A binder for this site must cover nonpolar side chains scattered among charged ones, while also satisfying the backbone hydrogen bonds of an exposed strand. The target is a pseudouridine synthase RsuA/RluA-like domain-containing protein from Pseudomonadota, and its partner is an 85-residue minibinder. All structures and binding outcomes here are computed rather than measured.

Target sequence: MDMLEILFRHQDFVAINKPGGISVHQDSGETGLARTLAIQLGVERVWLLHRLDKQTSGILLFALNKESASALSGQFAGKSIKKTYLALSDRKPSKKQGWIKGGMEKSRCGMWKLTRNTENIAVTRFHSISIAEKLRLFILEPHTGKTHQLRVAMKSLGSPILGDSLYGGTESETMFLYAWKIQFDYQNRQIEIVAPLKNEWQTENIHRALEEFCMENKID

Starting binder: MKIVIIKEKGQWWLVYEDDNGEKLEENVSKELKGFTDEEVEKIFKKFLEELKKRKELLSDKGIIRHPPYLIGFLARKEKEKREKQ

A model of the two together, with the target as the first chain:
Amino acid sequence: MDMLEILFRHQDFVAINKPGGISVHQDSGETGLARTLAIQLGVERVWLLHRLDKQTSGILLFALNKESASALSGQFAGKSIKKTYLALSDRKPSKKQGWIKGGMEKSRCGMWKLTRNTENIAVTRFHSISIAEKLRLFILEPHTGKTHQLRVAMKSLGSPILGDSLYGGTESETMFLYAWKIQFDYQNRQIEIVAPLKNEWQTENIHRALEEFCMENKID
Amino acid sequence: MKIVIIKEKGQWWLVYEDDNGEKLEENVSKELKGFTDEEVEKIFKKFLEELKKRKELLSDKGIIRHPPYLIGFLARKEKEKREKQ
């Protein structure tokens, strides 16, 4: 059993960097992430607060006690938590930034699609930056948490995520969708958790693009 | 607010402590890989100087917000500087 990478620790919660290809819940023959983390930390239990798709990597937050689990779960349900994802695509989008809104319905083969339904819609804000010929970085801010929401949003732009075979992305060993930043208020504090770039994300072009996008990283 | 860097079991942590003694600890080991303890202290000093300039330490009860990858950016700049010498 490989050790989970711990990104942030607090007395009431912990954030890990979830590997791609690992299901959040126990599946056939494997211990779930919450049980695995509890064993690693030497505690009886941790509480899963939100989910990521199996192939999605990045920040996954767990509460360390019942009281914080209740409080933080309420914030996820109430949509007061801001999440930012990174994605890569090798196809030019129909628009370079803006909003993607629409209802979500099951399609075929485990896929989902956007609809023109005006109730209970998926909402994603995004920006994108060309980082090389035929490679573009997307910065995705979901305002809702629908199944496959970001993958469907990216497909709808004509820019399926690199490695997302289900939605037509160019084949790759990993799906380039990364839960990069999470921001929330906790006990009258503003918490920001930012994951480091992983090995396949560690390119000079991506680092430079993110630093320039943030405009806060000018250092002499 | 108090910010320190500590080394624990071979890993580097930024520790943000508020006036009530509550802590958030950020694992920065990957950003600081390959640096000696002395080099890490130099990078941390620059990190604190940059936070001061950006006034991102402005919460009496909150966790510091800082530009994404600030410590990693400073580490990368330090590595580039040494490779030119």

Initially, the binder's third strand pairs with target Leu7 and Arg9, while its second helix lies against target Trp180, Val194 and the C-terminal region. Each mutant is built on the running best and compared with it.

Under p.Leu70Trp, predicted affinity moves sharply downward. Leu70, in the binder's second helix, rests against target Ile219, whereas the mutant has no reliably modelled binding mode. The indole may be too bulky for this position, and leucine stays.

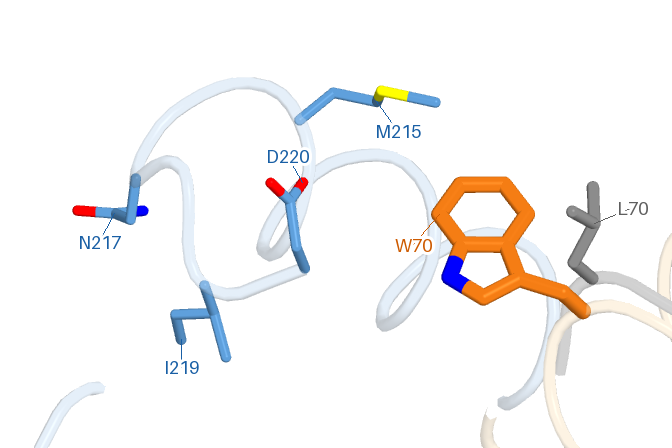
The p.Leu70Trp site, with the old side chain in gray, the new one in orange and target Met215, Asn217, Ile219 and Asp220 in blue. Dashes in these pictures mark polar contacts in a single prediction; the text goes by what most predictions agree on, which may be fewer bonds.

I'd call p.Tyr69Ile a winner for predicted binding. On the same helix, binder Tyr69 hydrogen-bonds to target Trp180 and touches Leu197 and Leu210. Isoleucine gives up that bond but stays against target Trp180, now also meeting Val194, Glu211 and Cys214. Nearby, binder His66 gains contacts with target Lys181 and Glu192, although some packing elsewhere is lost. A compact hydrocarbon probably seats the helix better, and this mutant becomes the running best.

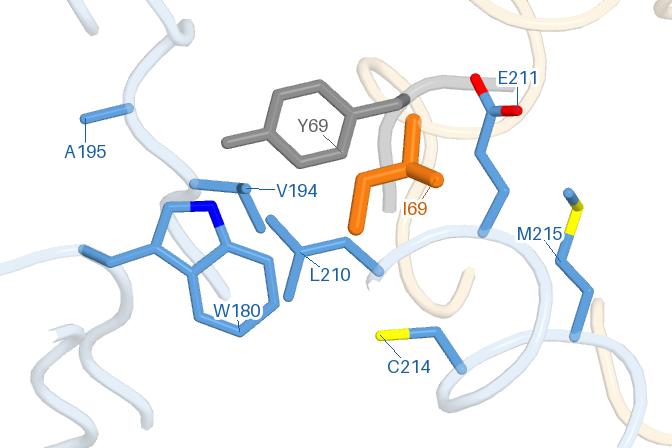
The p.Tyr69Ile edit among target Trp180, Val194, Leu210, Glu211 and Cys214.

Grafting p.Ile69Glu onto the running best greatly loosens its predicted grip. Isoleucine's packing against target Trp180, Val194 and Cys214 gives way to an uncertain placement of the binder. Burying a carboxylate on this greasy patch, beside target Glu211, is presumably costly. Ile69 is kept.

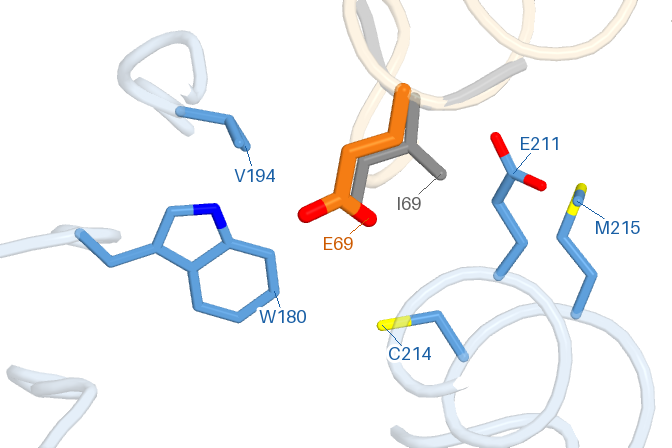
The p.Ile69Glu mutant laid onto the earlier pose, with target Trp180, Val194, Glu211 and Cys214.

The modelled grip of the p.Arg65Ile mutant loosens markedly. Arg65, in the loop before the binder's second helix, only grazes target Glu192 and Ile219, yet the mutant cannot be docked with confidence. Such slight contacts do not explain the loss. Arginine remains.

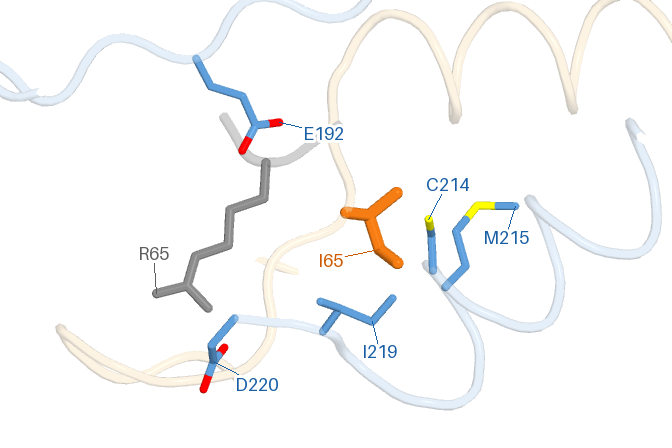
The p.Arg65Ile mutant laid onto the earlier pose, near target Glu192, Cys214 and Ile219.

If you make p.Phe73Thr, predicted binding stays about where it is. Phe73, on the binder's second helix, leans on target Glu211 and Met215; threonine instead hydrogen-bonds to Glu211, while binder Glu56 and His66 lose contacts. The polar bond may roughly offset the lost packing. The edit is not carried forward.

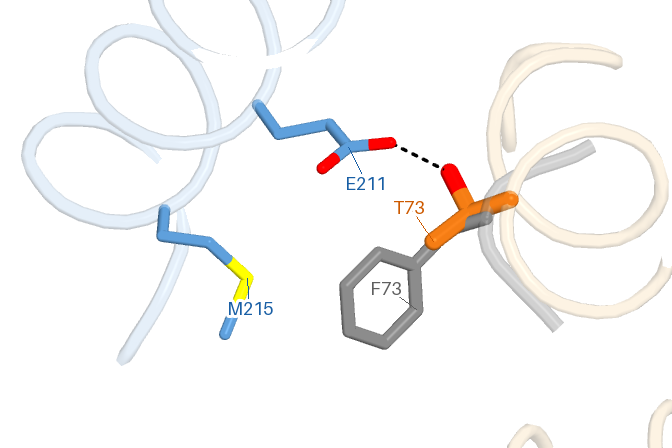
The p.Phe73Thr edit beside target Glu211 and Met215.

When p.Glu80Ser is evaluated for binding, the computed call is unfavorable. Binder Glu80, further along that helix, sits near the like charge of target Glu204, and serine makes no lasting target contact. Removing an apparent repulsion ought to help, so these contacts do not account for the result. Glu80 stays, perhaps useful because glutamate favors a helix more than serine does.

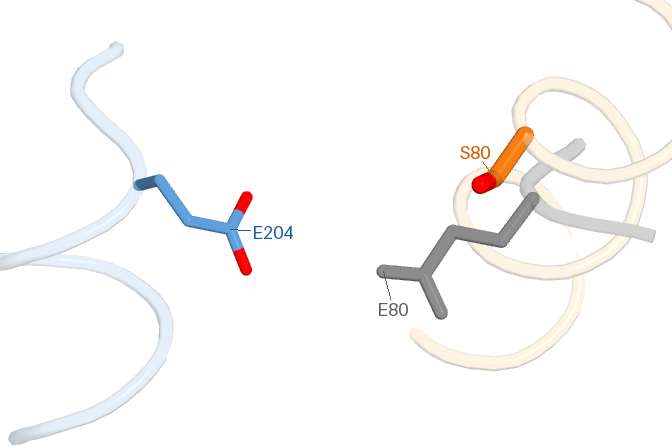
The p.Glu80Ser edit opposite target Glu204.

Under p.Arg65Lys with p.Arg76Thr, expected affinity falls steeply. Binder Arg65 is marginal to the interface, but Arg76, in the second helix, lies against target His207 and forms a salt bridge with Glu211. No dependable complex emerges for the pair, which is dropped. Threonine lacks arginine's reach and charge, although either edit could contribute.

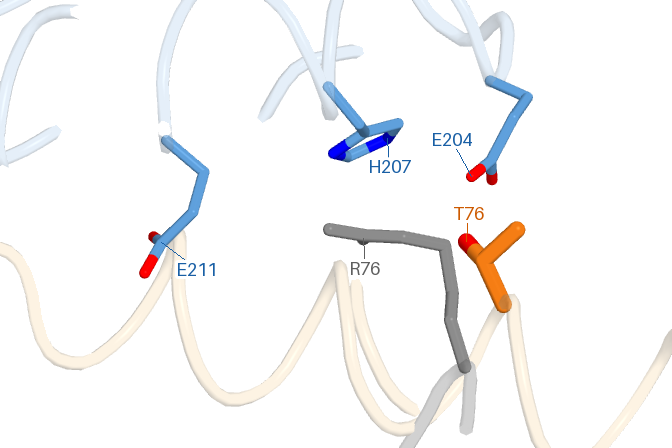
The p.Arg76Thr edit with target Glu204, His207 and Glu211.

I'd call p.Asn27Val with p.Glu31Lys a heavy loser for predicted binding. Asn27, on the binder's third strand, pairs backbone to backbone with target Leu7 and hydrogen-bonds to the backbone of Ile6. Binder Glu31, in the following loop, merely brushes target Pro196. The mutant finds no convincing placement and is set aside. Valine's inability to form side-chain hydrogen bonds may matter, but cannot be separated from the charge reversal.

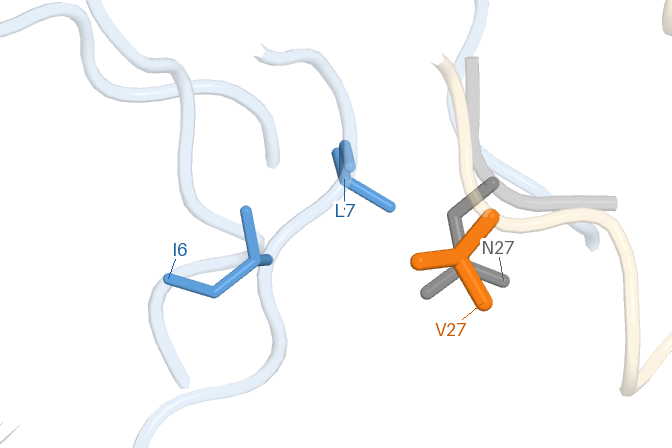
The p.Asn27Val edit laid onto the earlier pose, beside target Ile6 and Leu7.

Grafting p.Asn27Tyr and p.Lys61Phe onto the running best severely weakens its modelled grip. The small amide that meets target Ile6 and Leu7 becomes a large ring, as does a binder loop lysine that skims target Asn188. The resulting complex is uncertain, and neither edit is kept. Disturbed strand pairing is plausible, though position 27 is again not tested alone.

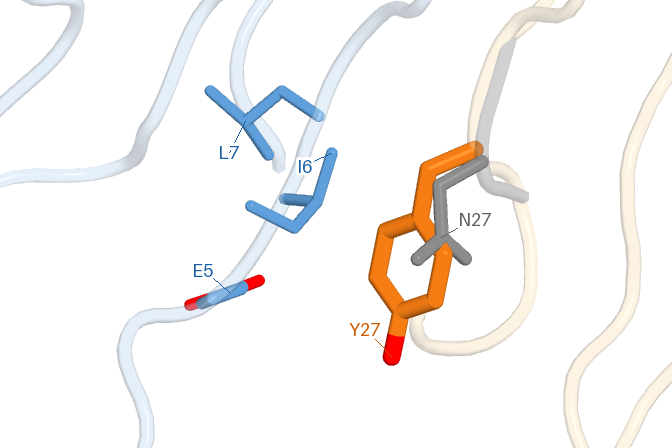
The p.Asn27Tyr edit laid onto the earlier pose, with target Glu5, Ile6 and Leu7.

The predicted grip of the p.Arg76Ala mutant slackens drastically. A methyl group can reproduce neither the salt bridge to target Glu211 nor the long contact with His207, and no trustworthy binding mode remains. This single edit isolates binder Arg76, suggesting that its length and positive charge help anchor the helix. It is retained.

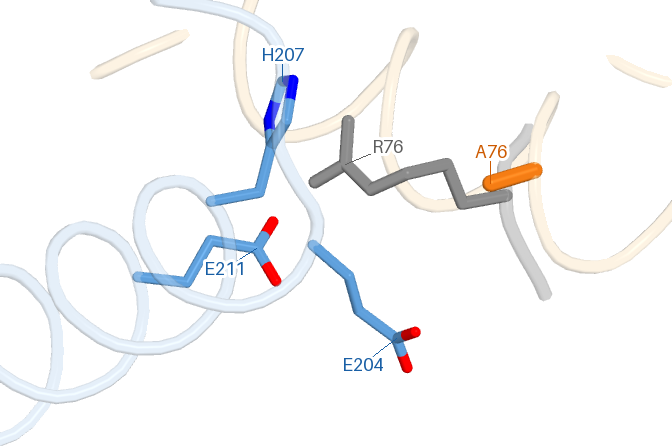
The p.Arg76Ala edit facing target Glu204, His207 and Glu211.

If you make p.Leu14Ile and p.Phe73Tyr together, predicted binding goes up. Position 14, in the binder's second strand, has no steady target contact with either side chain. Tyr73 preserves the ring's packing against target Glu211 and Met215, and adds contact with Ile219 and a hydrogen bond to its backbone. The hydroxyl is an attractive explanation, but Ile14 could act through the fold. Both enter the running best.

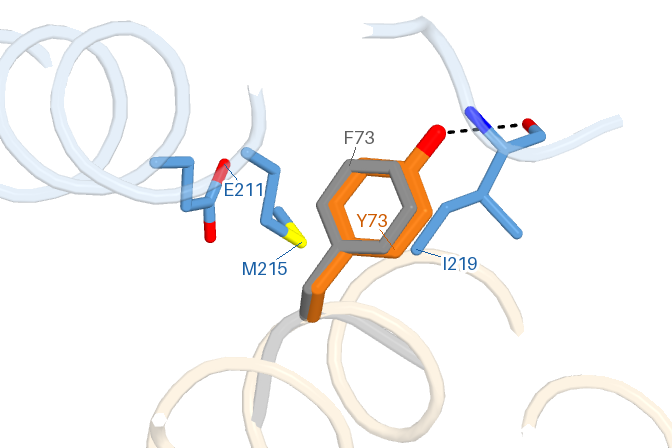
The p.Phe73Tyr edit with target Glu211, Met215 and Ile219.

For p.Arg54Ser with p.Tyr73Asn, the computed call on binding is strongly unfavorable. Binder loop residue Arg54 hydrogen-bonds to the backbone of target Asn217 and Lys218, while binder Tyr73 reaches target Met215 and Ile219. With both shortened, the binder has no well-defined seat. It may have lost two holds on the target's tail, in unknown proportion, and the pair is discarded.

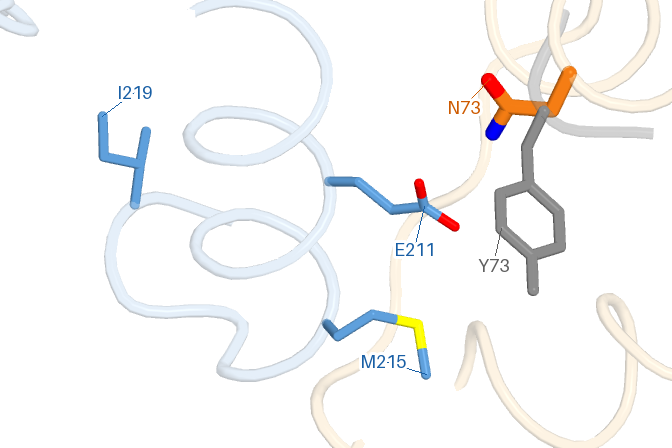
The p.Tyr73Asn edit near target Glu211, Met215 and Ile219.

Under p.Lys23Gln, modelled affinity drops a long way. Lys23, on the binder's third strand, makes only glancing contact with target Arg9 and His10, yet glutamine leaves the complex unresolved. The contacts offer no explanation, and lysine stays.

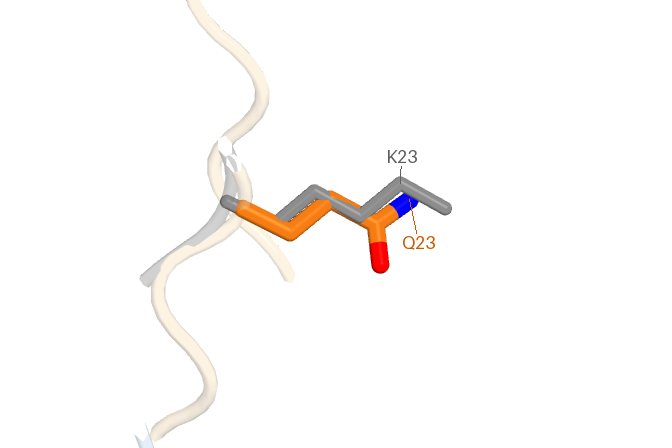
The p.Lys23Gln edit, with no target residue near enough to be drawn.

I'd call p.Ile63Ser roughly neutral for predicted binding. Binder loop residue Ile63 rests on target Gln190; serine keeps that contact and adds a hydrogen bond to its backbone. Meanwhile, binder Lys61 meets target Arg189, and binder Tyr73 leaves target Met215. These exchanges appear to balance, and the running best is unchanged.

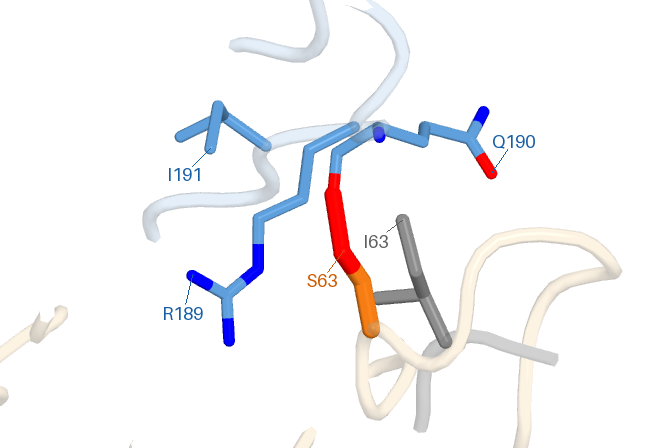
The p.Ile63Ser edit alongside target Arg189, Gln190 and Ile191.

Grafting p.His66Val onto the running best loosens its predicted grip considerably. Just before the second helix, binder His66 hydrogen-bonds to target Lys181, touches Cys214 and uses its backbone to bond with Glu192. Valine contacts target Phe8 instead, and the salt bridge from binder Lys61 to target Asp185 disappears. The imidazole probably helps position this loop, and it is kept.

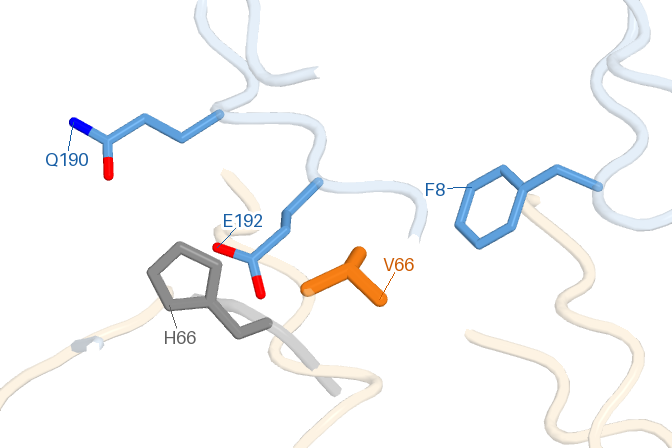
The p.His66Val site, with the old binder laid onto the new pose near target Phe8, Gln190 and Glu192.

The computed grip of the p.Lys30Glu mutant tightens. In the loop after the binder's third strand, Lys30 lies against target Pro196. Glutamate holds that contact and also reaches target Lys198, although binder Lys61 and His66 lose some contact elsewhere. An acid likely suits the neighboring positive charge better, even without a modelled salt bridge. The edit joins the running best.

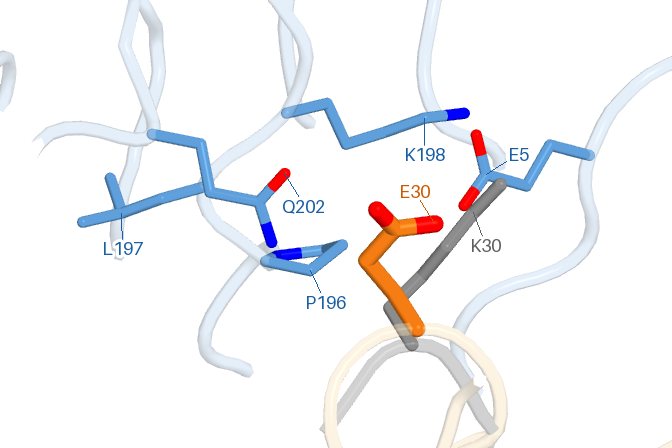
The p.Lys30Glu edit among target Glu5, Pro196, Lys198 and Gln202.

If you make p.Glu26Leu and p.Tyr73His, expected binding essentially stays put. On the binder's third strand, leucine meets target Phe8 as glutamate does. Binder Tyr73, now touching only target Glu211 and Met215, becomes a histidine that hydrogen-bonds to Glu211 and the Ile219 backbone. Other bonds form with the target's tail, but binder Ile63 and Ile69 lose packing. Gains and losses may cancel, and neither edit is adopted.

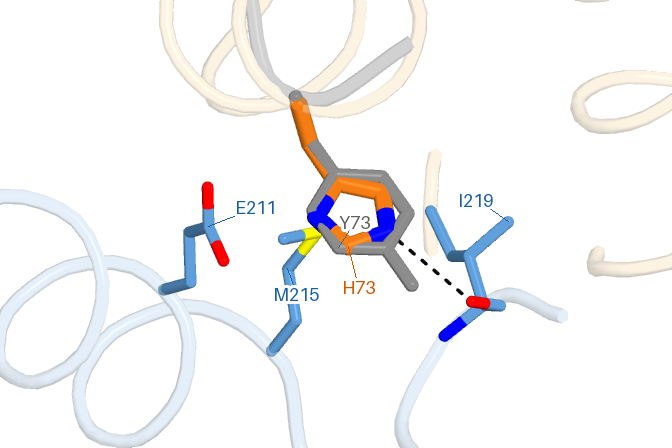
The p.Tyr73His edit beside target Glu211, Met215 and Ile219.

The best design overall carries p.Leu14Ile, p.Lys30Glu, p.Tyr69Ile and p.Phe73Tyr, and is predicted to bind far better than the start.

Final binder: MKIVIIKEKGQWWIVYEDDNGEKLEENVSEELKGFTDEEVEKIFKKFLEELKKRKELLSDKGIIRHPPILIGYLARKEKEKREKQ

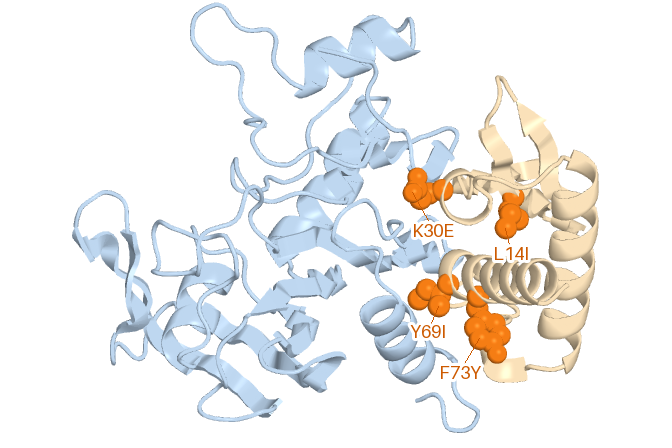
The whole final complex, with the target in pale blue, the binder in pale orange and the changed side chains as orange spheres.

For this target, the predictions favor a paired strand working with a closely seated helix. Along the strand, binder Glu25 and Asn27 pair with target Arg9 and Leu7, and an acid at binder position 30 faces target Lys198. On the helix, position 69 wants a compact hydrophobe against target Trp180, Val194 and Cys214, and position 76 a long cation for target Glu204 and Glu211. Binder His66 supplies polar links to target Lys181 and Glu192. Tyrosine at binder position 73 is favored in company with Ile14, although positions 73 and 63 both show some tolerance.

The predictions disfavor an acid at binder position 69, tryptophan at 70, valine at 66 and a short side chain at 76. Replacing Asn27 also looks risky, on the evidence of paired edits only. Binder Lys23, Arg65 and Glu80 are best preserved too, since a sparse or apparently repulsive contact does not make a residue safe to change.